Designing an antibody against a DUF4142 protein

The target is a DUF4142 domain-containing protein from Bacteroidota, possibly just one domain of it. The site spans helices and loops where methionines lie among polar and charged residues.

Target sequence: MKKVSIVFLFFAGTTVFQACNDSSTTQDTATTSTDSTKMAPATTDTGMANNNMASTAPVSKESSEFVMKAASGGMMEVELGQMAQQKAKSQRVKDFASMLVTDHTNANNELKSLATANNVSVPTTMMTDHQKHVDMMKNKTGTDFDKAYISMMVADHKEDIEQYKKEANATSNDAFKGFAAKALPVLQKHMDSAQAIHNGKM

Starting antibody Fv: VH: QVQLQQPGAELVKPGASVKLSCKASGYNFDNVEINWVKQRPGQGLEWIGNVLLVVDATNYNEKFKNKATLTVDTSSSTAYMQLSSLTSDDSAFYYCVRERKGIFDYWGQGTLVTVSA VL: EIVMTQAAPSVPVTPGESVSISCRSSKSLKDEYYNALLNWFLQRPGQSPQLLIYRASSRFSGVPDRFSGSGSETAFTLRTSRVEAEDVGVYYCMQTLSTEGTFGSGTKLELK

Numbering runs sequentially along each chain. All structures and effects on binding are computed, not measured. Each step mutates the best design so far and is compared with it.

Problem: Light-chain Asp31 and Thr99 graze target Thr128 and Lys132, respectively. What happens with threonine in place of Asp31 and asparagine in place of Thr99?

Solution: Predicted binding is improved, and both mutations are kept. Asn99 packs against Lys132, while Thr31 stays marginal. The antibody shifts, and heavy-chain Arg100 forms a salt bridge with target Glu159, although two light-chain backbone hydrogen bonds to Lys132 go. Neither mutation can be credited alone.

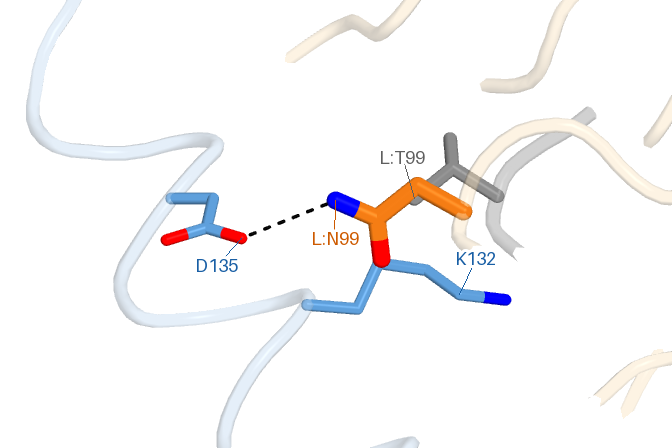
Asparagine (orange) in place of light-chain Thr99 (gray), with target Lys132 and Asp135 (blue). Throughout, dashed lines are the polar contacts of just the one model drawn; some don't hold up in repeat predictions, and the text doesn't count them.

Problem: Light-chain Tyr34 rests against target Met127, and Thr31 brushes Thr128. What about histidine in place of Tyr34 and isoleucine in place of Thr31?

Solution: The modelled interaction gets much weaker, with no reliable pose. The smaller, more polar histidine may cover methionine poorly, but either mutation could be responsible.

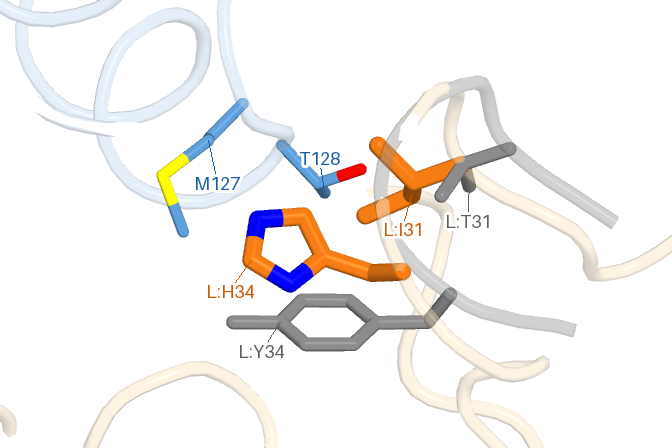
Light-chain His34 and Ile31 overlaid on the earlier pose, with target Met127 and Thr128.

Problem: Light-chain Glu32 packs against target Pro123 and hydrogen-bonds to the backbones and side chains of Thr124 and Thr125. Asn99 contacts Lys132. What follows from aspartate in place of Glu32 and threonine in place of Asn99?

Solution: Predicted binding is sharply reduced. Thr99 still meets Lys132, but Asp32 retains only the Pro123 packing and the bond to Thr125's side chain. The heavy chain loses polar contacts too. Aspartate, one carbon shorter, probably lacks the reach, though its effect is not isolated.

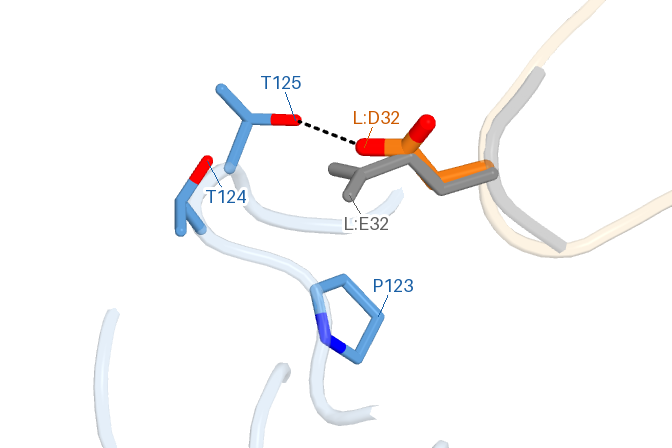
Aspartate in place of light-chain Glu32, with target Pro123, Thr124 and Thr125.

Problem: Light-chain Thr96 skims target Thr128. What does isoleucine in place of Thr96 do?

Solution: Predicted binding is essentially unchanged, so threonine stays. Isoleucine makes equally little contact, apparently leaving its hydrophobic surface unused.

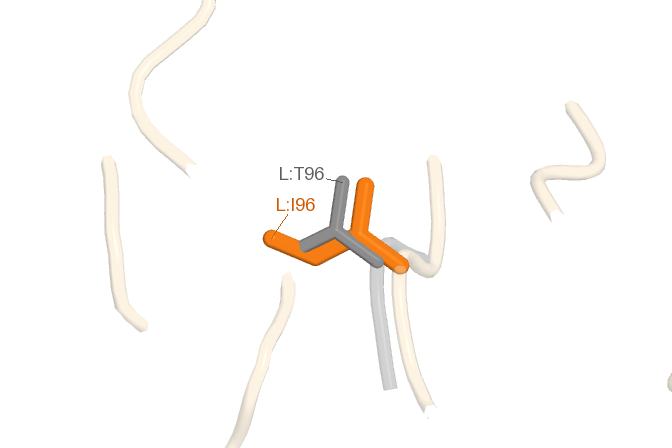
Isoleucine in place of light-chain Thr96, with no target residue close enough to draw.

Problem: Light-chain Leu37 only grazes target Thr128. How does arginine in place of Leu37 fare?

Solution: The modelled interaction gets weaker. Arginine forms a salt bridge with target Asp129, but the shifted pose also brings heavy-chain Glu99 near that aspartate. Repulsion between the acids may outweigh the new pairing.

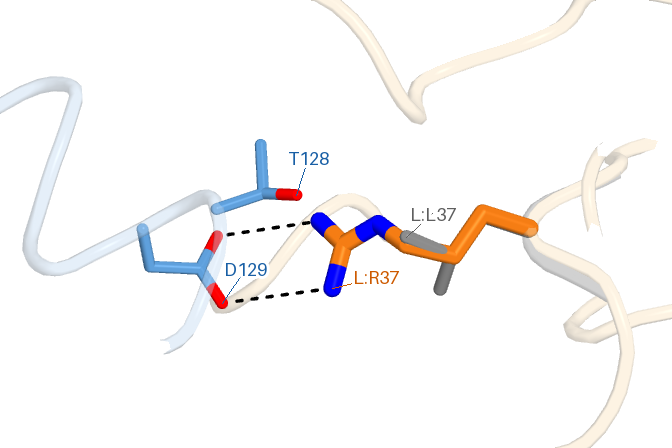
Arginine in place of light-chain Leu37, overlaid in the new pose with target Thr128 and Asp129.

Problem: Light-chain Tyr33 packs against target Met68, Ser72, Pro123, Thr125, Met126 and Met127, and hydrogen-bonds to the Thr125 backbone. What happens with arginine in place of Tyr33?

Solution: Predicted binding drops steeply, and the antibody cannot be placed with confidence. A flexible, charged side chain probably suits this largely nonpolar pocket poorly.

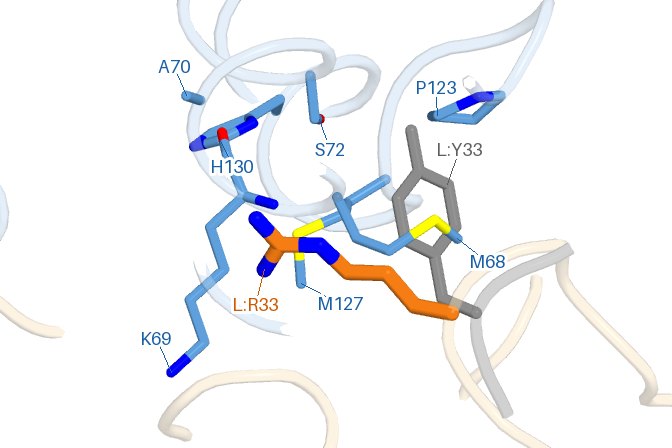
Light-chain Arg33 overlaid on the earlier pose, near target Met68, Ser72, Pro123 and Met127.

Problem: Heavy-chain Val54 lightly touches target Ser151 and Ala155, while light-chain Tyr33 occupies its pocket. What about leucine in place of Val54 and valine in place of Tyr33?

Solution: The pair leaves the modelled interaction far weaker and the pose uncertain. Valine likely underfills the pocket, and its side chain cannot hydrogen-bond, but the leucine may also contribute.

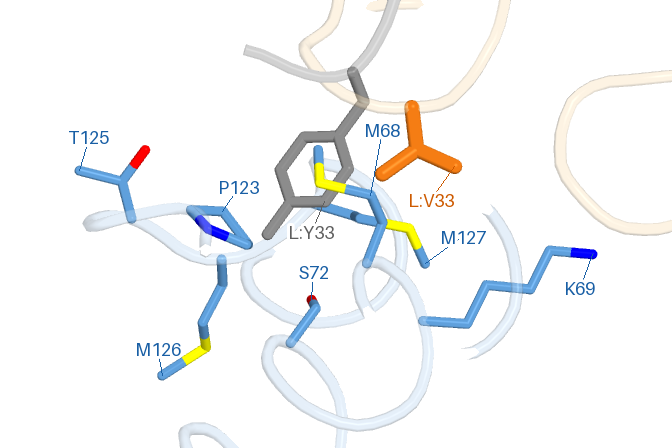
Valine in place of light-chain Tyr33, with target Met68, Ser72, Pro123 and Met127.

Problem: Heavy-chain Val54 sits at the edge of target Ser151 and Ala155, and light-chain Leu97 grazes Thr128. What comes of isoleucine in place of Val54 and phenylalanine in place of Leu97?

Solution: Predicted binding is reduced. Ile54 packs against Ser151, and Phe97 remains peripheral. Heavy-chain Glu33 loses a hydrogen bond to target His133, and Arg100 loses its salt bridge. The combined bulk may push the antibody out of position.

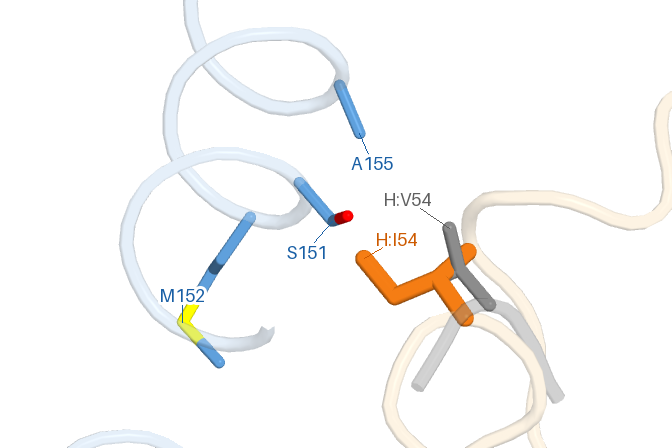
Isoleucine in place of heavy-chain Val54, overlaid in the new pose with target Ser151, Met152 and Ala155.

Problem: Heavy-chain Gly102, in CDR-H3, makes no lasting target contact. What does aspartate in place of Gly102 do?

Solution: The modelled interaction gets stronger, and the mutation is carried forward. Aspartate packs against target Thr128 and Asp129, hydrogen-bonds to the Asp129 backbone and forms a salt bridge with Lys132. These gains seem to outweigh both the nearby negative charge of Asp129 and the loss of light-chain Asn99's packing against Lys132.

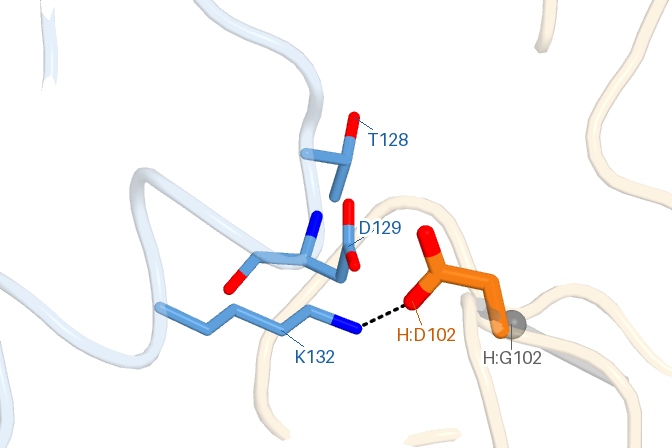
Aspartate in place of heavy-chain Gly102, with target Thr128, Asp129 and Lys132.

Problem: Heavy-chain Leu52 and Ala57 both contact target Met136, and Leu52 also meets His133. What happens with phenylalanine in place of Leu52 and glycine in place of Ala57?

Solution: Predicted binding hardly moves, and neither mutation is kept. The ring keeps leucine's contacts and adds target Met152, while glycine gives up most of the contact with Met136. Gain and loss may cancel.

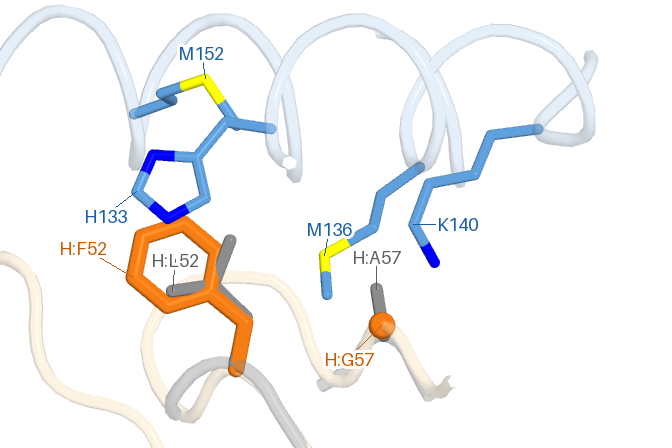
Heavy-chain Phe52 and Gly57, with target His133, Met136, Lys140 and Met152.

Problem: Heavy-chain Asp102 engages target Thr128, Asp129 and Lys132. How does alanine in place of Asp102 fare?

Solution: Predicted binding is reduced. Alanine merely brushes Asp129, and a new salt bridge from heavy-chain Glu33 to Lys132 does not compensate. With glycine also inferior, the carboxylate's interactions appear to be what counts.

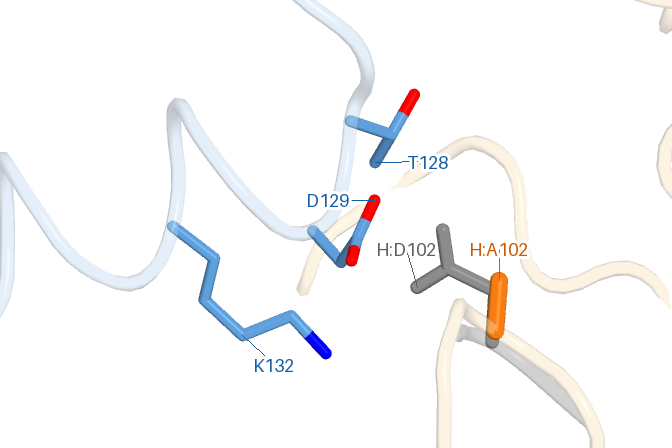
Alanine in place of heavy-chain Asp102, with target Thr128, Asp129 and Lys132.

Problem: Heavy-chain Asn50 makes faint contact with target Met136. What about isoleucine in place of Asn50?

Solution: The modelled interaction holds about level, so asparagine remains. Isoleucine does pack against Met136, but heavy-chain Leu52 and Ala57 may already cover it adequately.

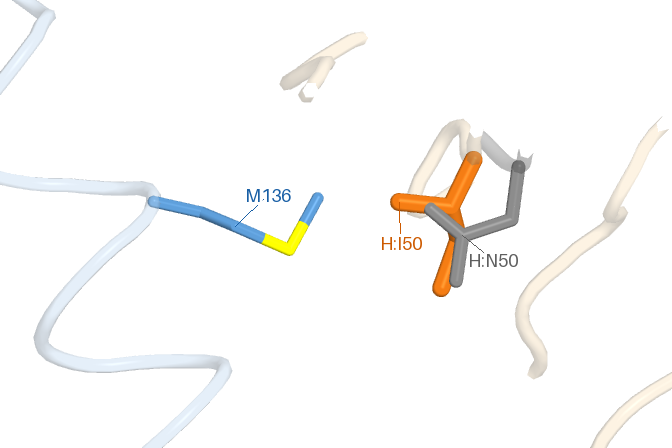
Isoleucine in place of heavy-chain Asn50, with target Met136.

Problem: Heavy-chain Asn31 hydrogen-bonds to target Glu159, and heavy-chain Glu33 to His133. What follows from phenylalanine in place of Asn31 and serine in place of Glu33?

Solution: Predicted binding is improved, and both mutations join the best design so far. Phe31 lies across target His133, Met152, Ala155, Asp156 and Glu159, while Ser33 has no persistent contact. Heavy-chain Asp30 gains a salt bridge with target Lys158. Broad aromatic packing plausibly repays the two lost hydrogen bonds, though the mutations are not tested separately.

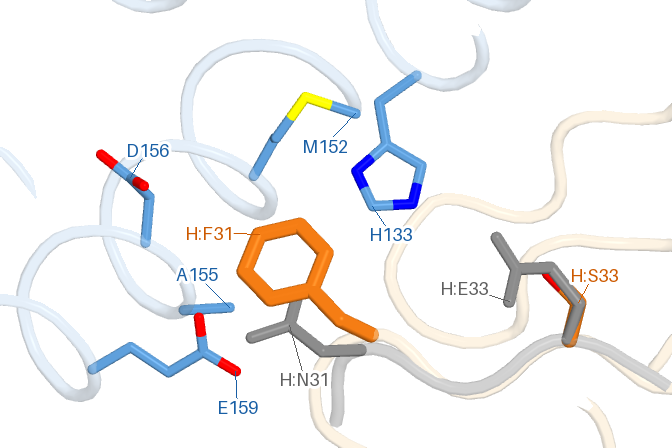
Heavy-chain Phe31 and Ser33, compared with the old residues in the new pose, with target His133, Met152, Ala155, Asp156 and Glu159.

Problem: Light-chain Tyr54, a framework residue, has no regular contact with the target. What does arginine in place of Tyr54 do?

Solution: Predicted binding stays much the same, and tyrosine is retained. Arginine finds no consistent partner either, which probably explains the result.

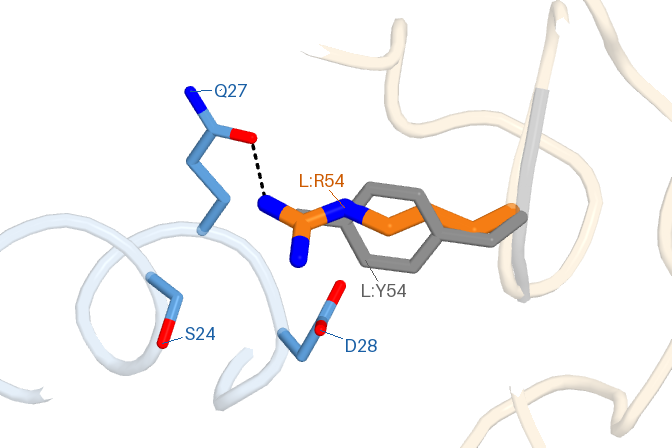
Arginine in place of light-chain Tyr54, overlaid in the new pose with target Ser24, Gln27 and Asp28.

Problem: Light-chain Tyr33 still fills its methionine-lined pocket and bonds to the target Thr125 backbone. What happens with isoleucine in place of Tyr33?

Solution: The modelled interaction gets weaker. Isoleucine keeps target Met68, Pro123 and Met127 but loses Ser72, Met126 and Thr125, hydrogen bond included. The shift also breaks heavy-chain Asp30's salt bridge. Hydrophobicity alone seems insufficient without tyrosine's size and hydroxyl.

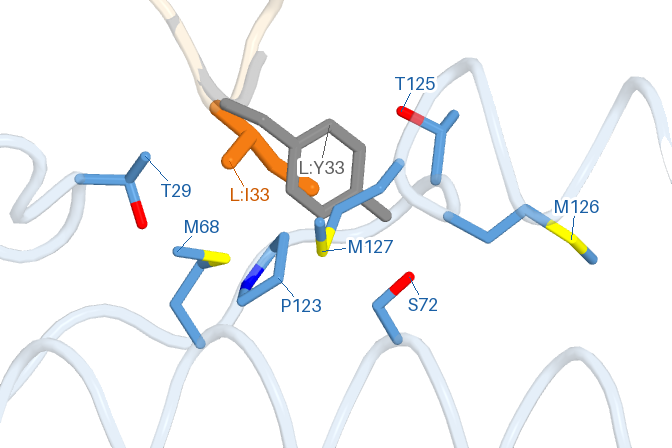
Isoleucine in place of light-chain Tyr33, overlaid in the new pose with target Met68, Ser72, Pro123 and Thr125 through Met127.

The best design overall carries light-chain Thr31 and Asn99 with heavy-chain Phe31, Ser33 and Asp102. Its interface is modelled confidently, and its predicted binding is far better than at the start.

Final sequence: VH: QVQLQQPGAELVKPGASVKLSCKASGYNFDFVSINWVKQRPGQGLEWIGNVLLVVDATNYNEKFKNKATLTVDTSSSTAYMQLSSLTSDDSAFYYCVRERKDIFDYWGQGTLVTVSA VL: EIVMTQAAPSVPVTPGESVSISCRSSKSLKTEYYNALLNWFLQRPGQSPQLLIYRASSRFSGVPDRFSGSGSETAFTLRTSRVEAEDVGVYYCMQTLSNEGTFGSGTKLELK

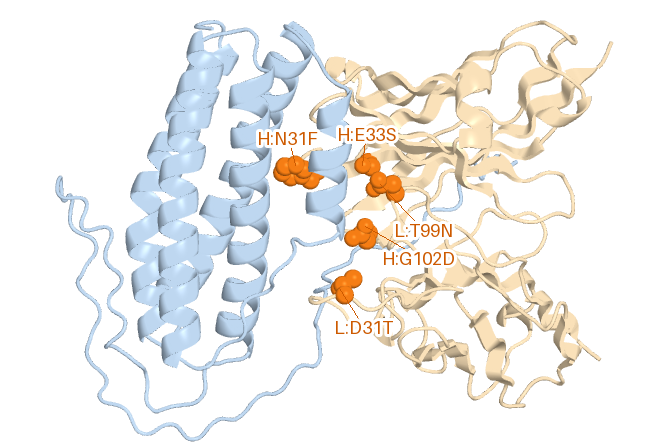
The final complex, with the target pale blue, the antibody pale orange and the mutated side chains as orange spheres.

For this target, the predictions favor tyrosine at light-chain 33, filling the pocket around target Met68, Pro123 and Met127, and aspartate at heavy-chain 102, pairing with target Lys132. Evidence from paired mutations also supports glutamate at light-chain 32 to reach the target's Thr124–Thr125 loop, tyrosine at light-chain 34 against Met127, and asparagine at light-chain 99, which ends up hydrogen-bonded to target Asp135. In the heavy chain, it supports phenylalanine at 31, alongside Ser33, to cover the patch around target Met152.

The predictions argue against arginine or smaller aliphatic residues at light-chain 33, arginine at light-chain 37, and removing the carboxylate at heavy-chain 102. Extra bulk at heavy-chain 54 is suspect, though never tested alone, and more packing around target Met136 brings no clear predicted gain.